Changing a nanobody against formate dehydrogenase subunit delta

The target was formate dehydrogenase subunit delta from Gammaproteobacteria: MSEQQLSNLIKMLEQIIANNLHQGEAAEVAEVAATHVHNFWARSMKQLIINLANTHPEQLSTVALQAVVLLQAKSVGQPASFNP

The starting binder was a nanobody of 122 residues: QVQLQESGGGLVQAGGSLRLSCAVSGSTFSDYDMGWYRQAPGKQREFVASIDTGGTPLYRDSVKGRFTISRDNAKNTVYLQMNSLKPEDTAVYYCNAKEGDYYSYEGGKSYWGQGTQVTVSS

Modelled complex:
């Protein structure tokens, strides 16, 4: 995976946060961002940003890290590619 | 330079408790978001808990209600109180200090400790 692809995912996540600052406190912003990523990002993109949060948290803002932690919780109960 | 030293790990039976400490030297502790991560053999490192510069905690879902993170800025130390331990909690626990860019990343750094082993026997 290229450095440019990961950098673009970080910028996308930060833009989602920036566009949602009106939602309230940091927890509300992080939840909205996590929900957006959960619903709209490809599985491979979600996996990359989660791995980044676990290995290089310094590349995420405080609120972005909160969003990814929430994203990870939303993903734990879902089987891959199945929704009968 | 900035140094992080974990302590408090050990062997404990399931249901038991441990308290981890991470002392930070060589920089301004109050400027960092502090975190705990863990890595079990053959697995990737995973987030456990963090506490931001304002003292707001965040937990991985599987440890909520069992683990408590806290910080003491006067002692430059972050703590992880681990209660109701399970064998699944067995891992090396790492302390992380990251610069607190709150809403957007602006080129911050982070630092890692060497880790402390936690082993929970069934």
């Amino acid at each position: 995976m290229s450095e440019q692809q990961l950098s673009n995912l970080i910028k996308m996540l930060e833009q989602i946060i920036a566009n949602n600052l009106h939602q309230g406190e940091a927890a509300e912003v992080a939840e909205v961002a996590a929900t957006h990523v959960h619903n709209f990002w490809a599985r491979s993109m979600k996996q990359l940003i989660i791995n980044l949060a676990n290995t290089h948290p310094e590349q995420l803002s405080t609120v972005a890290l909160q969003a990814v932690v929430l994203l990870q919780a939303k993903s734990v109960g879902q089987p891959a590619s199945f929704n009968p | 330079q900035v140094q992080l030293q974990e302590s408090g790990g050990g062997l404990v039976q399931a249901g038991g408790s441990l308290r981890l400490s991470c002392a930070v030297s060589g920089s301004t502790f109050s400027d960092y978001d502090m975190g705990w991560y863990r890595q079990a053999p053959g697995k990737q490192r995973e987030f456990v808990a963090s506490i931001d510069t304002g003292g707001t905690p965040l937990y991985r879902d599987s440890v909520k209600g069992r683990f408590t993170i806290s910080r003491d800025n006067a002692k430059n130390t972050v703590y992880l109180q681990m209660n109701s331990l399970k064998p699944e909690d067995t891992a090396v626990y790492y302390c992380n200090a990251k610069e607190g860019d709150y809403y957007s990343y602006e080129g911050g750094k982070s630092y890692w400790g060497q880790g402390t082993q936690v082993t929970v026997s069934s």

The site was mostly helical, built around a short loop formed by target Leu60 and Ser61. Target Asn54, Pro57, Glu58 and Gln59 preceded this loop, Thr62, Val63, Gln66 and Val69 followed it, and Glu14, Leu21 and Ala26 joined from earlier in the chain. The nanobody met this surface with its framework and its three variable loops, CDR1, CDR2 and CDR3. All structures and effects on binding described here were predicted by computation, and none was measured at the bench.

Mutant 1 carried p.Tyr105Val in CDR3 and was predicted to improve binding over the starting design. The tyrosine had rested against target Glu58 and Gln59, with its backbone hydrogen bonded to target Glu14. Valine gave up that bond and settled against target Gln59, Leu60 and Ser61, suggesting that a compact, nonpolar side chain suited the short loop. The change was kept.

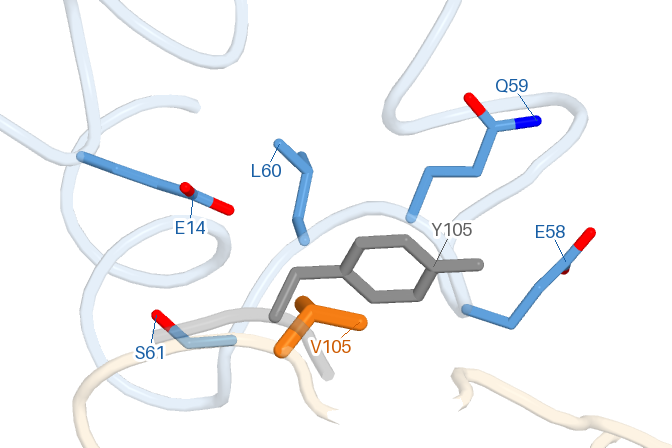
Close-up of p.Tyr105Val, with the old side chain in gray, the new one in orange, and target Glu14, Glu58, Gln59, Leu60 and Ser61 in blue. Each close-up shows one of several predicted models, with close polar atoms joined by dashes; a bond that most other predictions lack is treated as absent in the text.

Mutant 2 combined p.Leu58Val in CDR2 with p.Val105Asn, and was predicted to impair binding relative to the best design so far. Binder Val58 still reached target Gln66 and Val69. Binder Asn105 formed a hydrogen bond to the backbone of target Gln59 but lost contact with target Ser61. An amide must shed water to enter an interface, so a new bond need not be a net gain. Either change could have been responsible, and both were dropped.

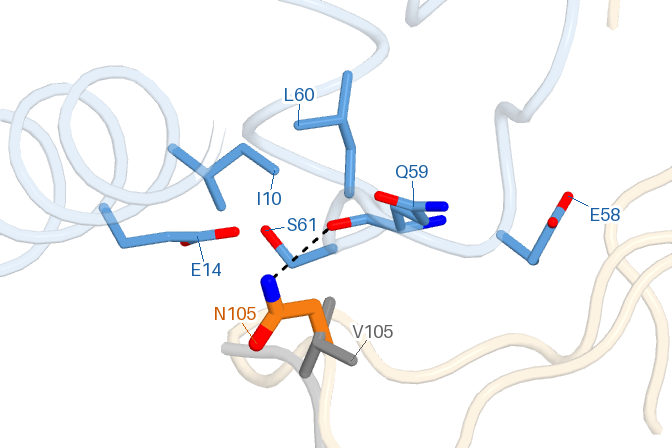
The p.Val105Asn change beside target Glu14, Glu58, Gln59, Leu60 and Ser61.

In mutant 3, the CDR3 changes p.Tyr102Lys and p.Ser110Gly were together predicted to boost binding. Binder Lys102 lost the tyrosine's contacts with target Ala26, Thr62 and Val63, apart from a hydrogen bond between its backbone and that of Val63. Binder Gly110 only grazed target Glu58, to which the serine had hydrogen bonded. Elsewhere, the backbone of binder Arg45 gained a bond to target Asn54. A positive lysine might have suited this acidic target, but the contacts, mostly losses, offered no clear explanation. Both changes were carried forward.

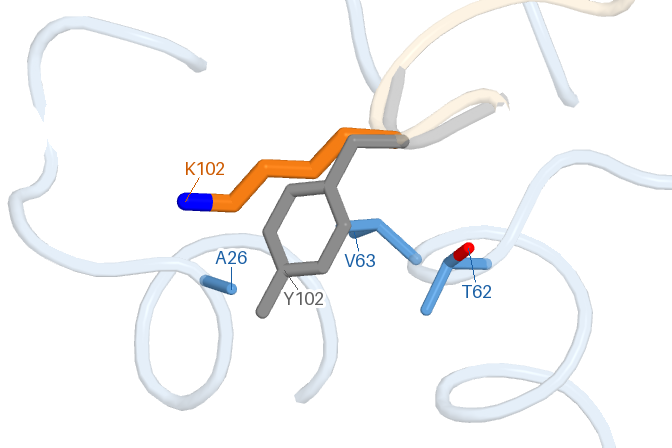
The p.Tyr102Lys change with target Ala26, Thr62 and Val63.

Mutant 4 introduced p.Asp33Gln in CDR1, which was predicted to diminish binding sharply. The aspartate had both hydrogen bonded to target Thr62 and fitted closely against it. Glutamine kept a bond but lost the close fit, while binder Lys98 picked up a contact with target Leu65. Because this change came alone, it implied that the short reach of aspartate, its negative charge, or both mattered here. Binder Asp33 stayed.

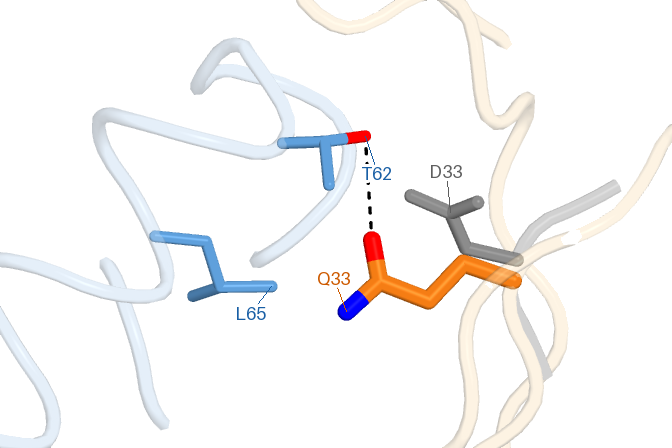
The p.Asp33Gln change near target Thr62 and Leu65.

Mutant 5 altered CDR2 with p.Asp52Ser, p.Leu58Val and p.Tyr59Glu, and was predicted to impair binding severely. Beforehand, binder Leu58 had lain against target Gln66 and Val69, while binder Asp52 and Tyr59 had only brushed target Thr62 and Val69, respectively. The mutant could not be placed reliably on the target, so there were no new contacts to interpret. None of its changes was kept.

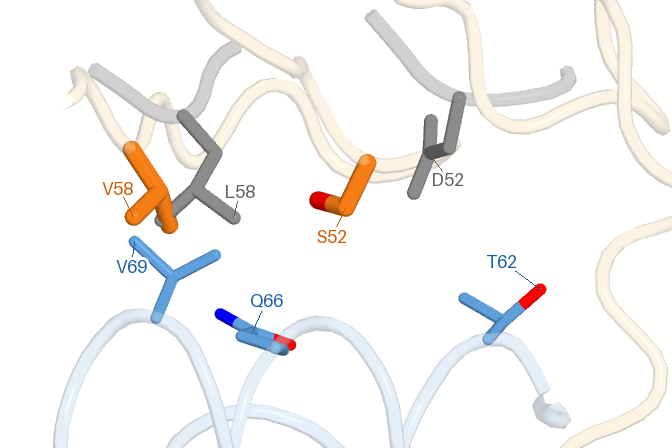
The p.Leu58Val and p.Asp52Ser changes with target Thr62, Gln66 and Val69.

The CDR3 pair p.Lys98Ser and p.Gly100Leu, in mutant 6, was predicted to diminish binding greatly. Binder Lys98 had stretched along target Pro57 and Glu58 and hydrogen bonded to the backbone of target Leu60, while binder Gly100 had lightly touched target Thr62. No dependable arrangement of the new complex emerged. Serine was probably too short to do the lysine's job, though leucine might also have crowded the loop. The pair was discarded.

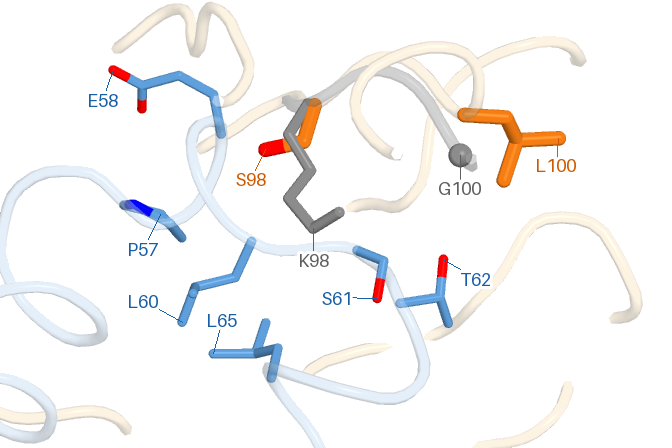
The p.Lys98Ser and p.Gly100Leu changes laid onto the earlier design's pose, with target Pro57, Glu58, Leu60 and Thr62.

Mutant 7 brought p.Glu99Asp, p.Glu106Arg and p.Gly107Arg into CDR3 and was predicted to improve binding. None of these positions had a lasting contact with the target, before or after. Elsewhere, the backbone of binder Val105 gained a hydrogen bond to target Glu14, and the bond from binder Arg45 to target Asn54 disappeared. The added positive charge may have complemented target Glu14 and Glu58 from a distance, or the changes may have adjusted the loop's shape. No single change could be credited, and all three entered the best design so far.

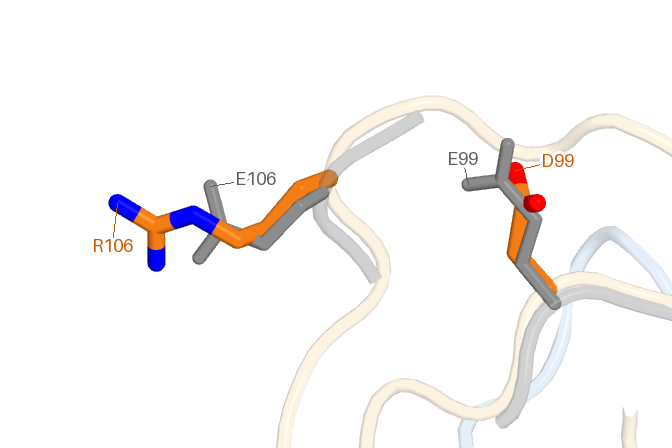
The p.Glu99Asp and p.Glu106Arg changes, with no target residue near enough to draw.

Mutant 8 paired p.Asp33Asn with p.Leu58Val, a combination predicted to impair binding heavily. Binder Asn33 lost the hydrogen bond to target Thr62 and scarcely met it, whereas binder Val58 retained the leucine's partners. Binder Lys98 and Gly100 gained bonds to target Thr62, and binder Lys102 leaned on target Val63. However, the backbone bonds from binder Tyr103 to target Ser61 and from binder Val105 to target Glu14 were lost. The result fitted a need for aspartate at binder position 33, without isolating it. Neither change was retained.

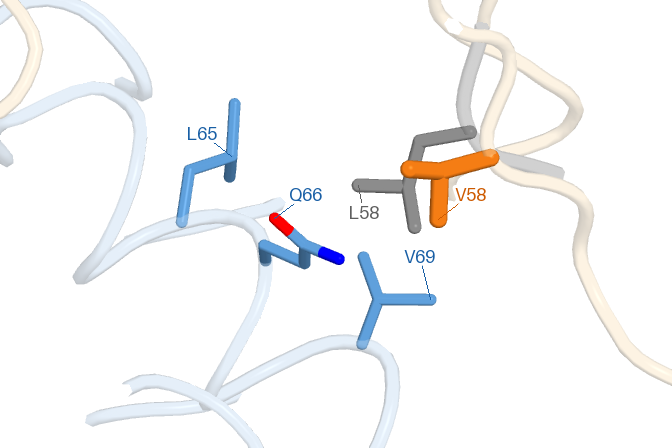
The p.Leu58Val change beside target Leu65, Gln66 and Val69.

With p.Tyr32Leu in CDR1 and p.Lys98Arg in CDR3, mutant 9 was predicted to leave binding about the same. Neither residue at binder position 32 engaged the target consistently. Binder Arg98 preserved the contacts with target Pro57, Glu58 and Leu60 and added one with target Leu65, so one long, positive side chain seemed able to replace another. The best design so far stood.

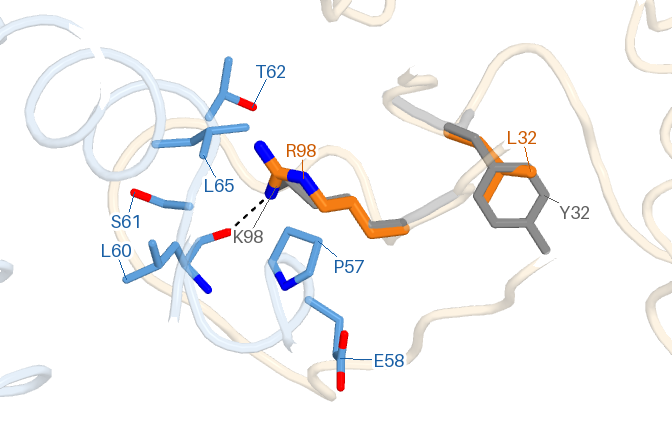
The p.Lys98Arg and p.Tyr32Leu changes with target Pro57, Glu58, Leu60 and Leu65.

Mutant 10 joined p.Asp33Asn to p.Gly108Pro in CDR3 and was predicted to diminish binding steeply. This time binder Asn33 hydrogen bonded to target Thr62, but again lacked the aspartate's snug fit. Binder Pro108 pressed against target Glu58, which the glycine had hardly reached. Binder Asp101 came against target Ser61 and bonded to target Thr62 through its side chain in place of its backbone, and binder Lys102 lost a backbone bond to target Ser61. Either the missing aspartate or the rigid proline could have disturbed this backbone pairing. Both changes were set aside.

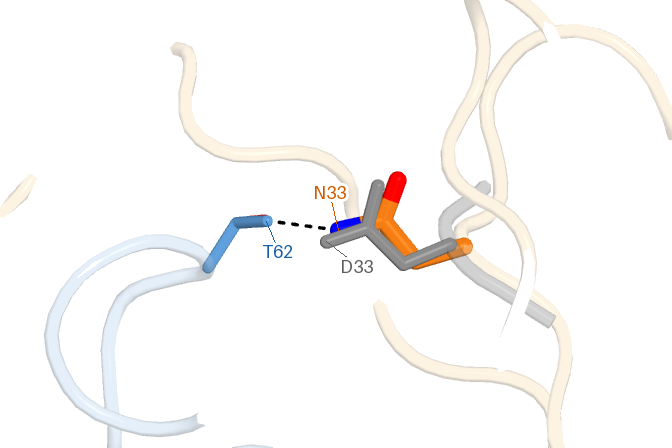
The p.Asp33Asn change next to target Thr62.

In mutant 11, p.Ser104Tyr in CDR3 had no appreciable effect on predicted binding. Serine and tyrosine both sat against target Glu14, so the much larger ring found no additional partner. The serine remained.

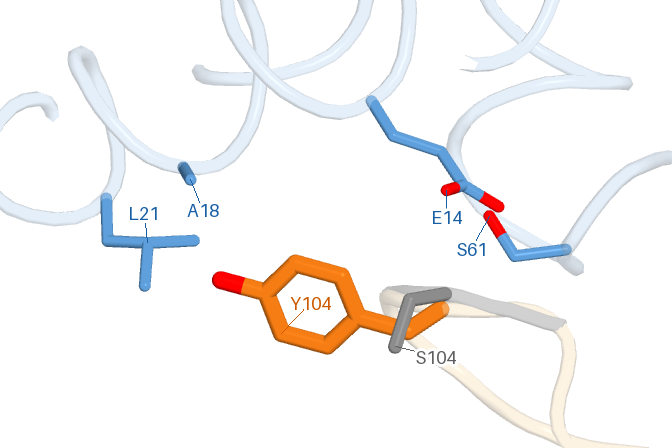
The p.Ser104Tyr change with target Glu14, Ala18, Leu21 and Ser61.

Mutant 12 carried p.Ser50Thr and p.Tyr59Trp in CDR2, which were predicted to impair binding greatly. Binder Ser50 had made no persistent contact, and binder Tyr59 had only skimmed target Val69. The mutant's position on the target was too uncertain to read. Bulkier side chains might have distorted this face of the nanobody, but the contacts could not settle the cause. Neither change was adopted.

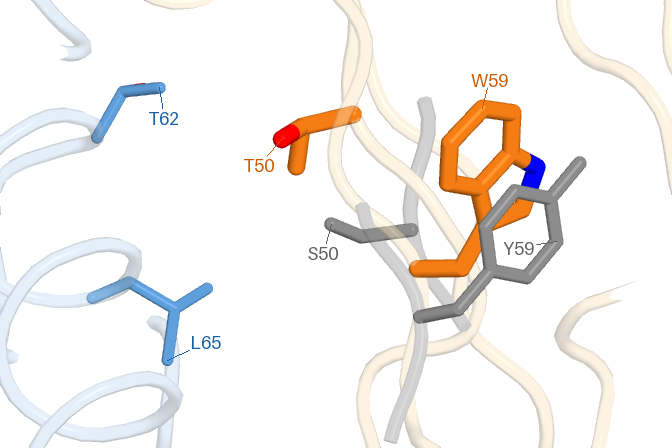
The p.Tyr59Trp and p.Ser50Thr changes with target Thr62 and Leu65.

Three CDR3 changes, p.Gly100Phe, p.Val105Gln and p.Lys109His, made up mutant 13 and were predicted to diminish binding severely. Binder positions 100 and 109 remained at the fringes of target Thr62 and Glu58, respectively. Binder Gln105 kept none of the valine's hold on target Glu14, Gln59, Leu60 and Ser61, and binder Lys102 lost its backbone pairing with target Thr62. As in mutant 2, a polar amide at binder position 105 was a plausible cause, though it had not come alone. The changes were dropped.

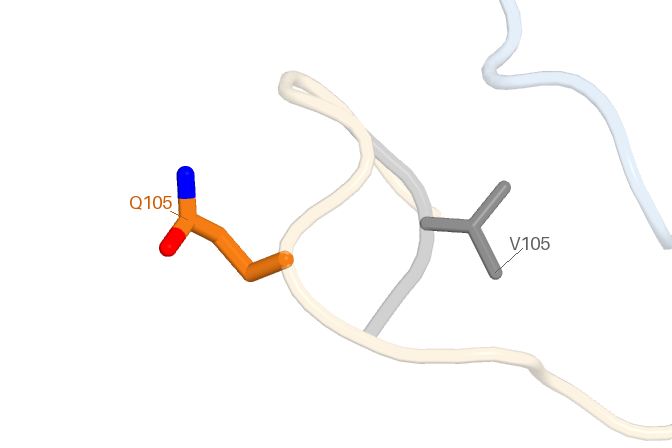
The p.Val105Gln change with the old binder laid onto the new pose and no target residue near enough to draw.

Mutant 14 restored starting residues through p.Lys102Tyr, p.Val105Tyr and p.Gly110Ser, and was predicted to impair binding sharply. Binder Tyr102 again lay against target Ala26, Thr62 and Val63, and binder Ser110 again bonded to target Glu58. Binder Tyr105, however, left the short loop for target Lys11 and Glu14, and binder Tyr103 lost its backbone bond to target Ser61. The recovered contacts were apparently worth less than a close fit around that loop. The best design so far was left intact.

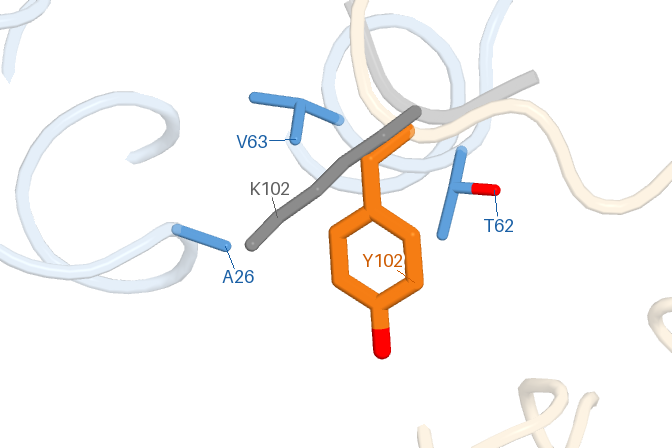
The p.Lys102Tyr change beside target Ala26, Thr62 and Val63.

Mutant 15 carried p.Lys98Arg alone, and predicted binding was essentially unchanged. Arginine again reproduced the lysine's contacts and extended to target Leu65, with no evident benefit. Set beside mutant 9, this suggested that p.Tyr32Leu had also been roughly neutral. Binder Lys98 stayed.

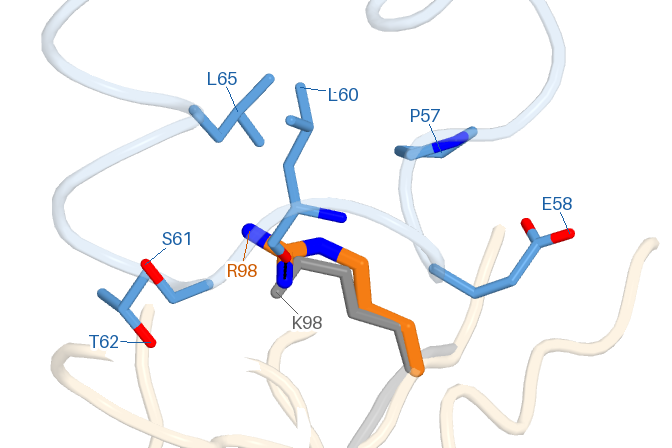
The p.Lys98Arg change among target Pro57, Glu58, Leu60 and Leu65.

In mutant 16, p.Leu58His was predicted to diminish binding. Histidine still met target Gln66 but no longer target Val69, while binder Lys98 gained a contact with target Leu65. The polar ring was probably a poorer partner than leucine for the nonpolar valine of the target. The change was not kept.

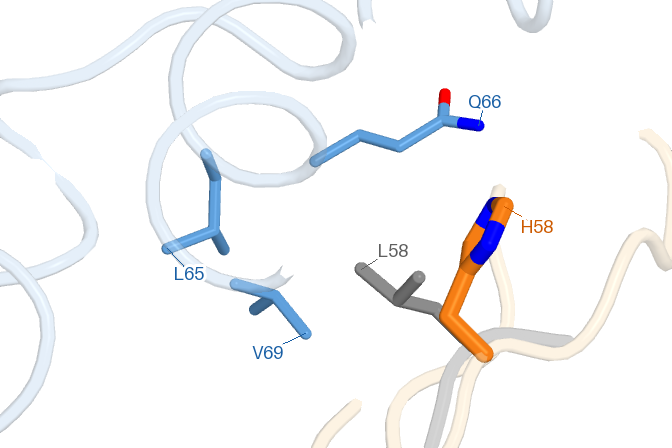
The p.Leu58His change with target Leu65, Gln66 and Val69.

The best design overall was mutant 7. Its accumulated changes, p.Glu99Asp, p.Tyr102Lys, p.Tyr105Val, p.Glu106Arg, p.Gly107Arg and p.Ser110Gly, were predicted to improve binding greatly over the start, and its interface was modelled with confidence.

Its sequence was: QVQLQESGGGLVQAGGSLRLSCAVSGSTFSDYDMGWYRQAPGKQREFVASIDTGGTPLYRDSVKGRFTISRDNAKNTVYLQMNSLKPEDTAVYYCNAKDGDKYSVRRGKGYWGQGTQVTVSS

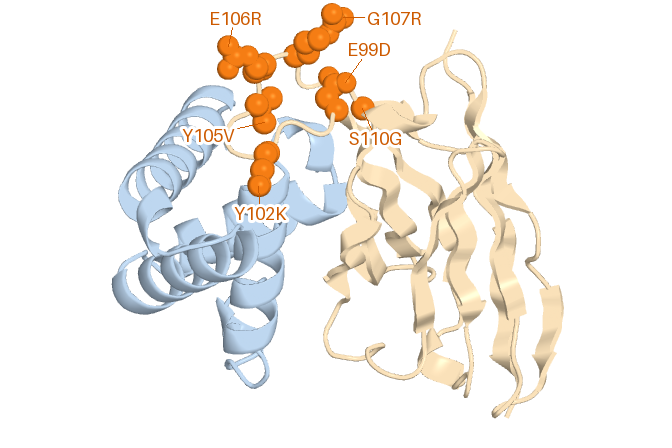
The whole final complex, with the target in pale blue, the binder in pale orange and the side chains that differ from the start as orange spheres.

Taken together, the predictions favored a binder whose CDR3 followed the target closely from Gln59 to Val63. The backbone of binder residues 101 to 103 hydrogen bonded to target Ser61, Thr62 and Val63, and a compact, nonpolar valine at binder position 105 covered the short loop. Binder position 98 appeared to need a long, positive side chain, lysine or arginine, to reach the backbone of target Leu60. Outside CDR3, the predictions preferred aspartate at binder position 33 against target Thr62, and leucine at binder position 58 against target Gln66 and Val69. The binder's aromatic Tyr37, Phe47, Tyr103 and Trp112 covered nonpolar target residues such as Pro57, Val69 and Leu21, but were never varied.

The predictions also favored sets of changes that made CDR3 more positive, although charge was never tested in isolation. They argued against amides at binder position 33 and histidine at 58. Less certainly, because these came in combinations, they argued against amides at binder position 105, serine at 98, bulk at 100, valine at 58 and replacing binder Tyr59. An added contact was not enough by itself to boost predicted binding, and preserving the fit around the target's short loop and Thr62 appeared to matter more.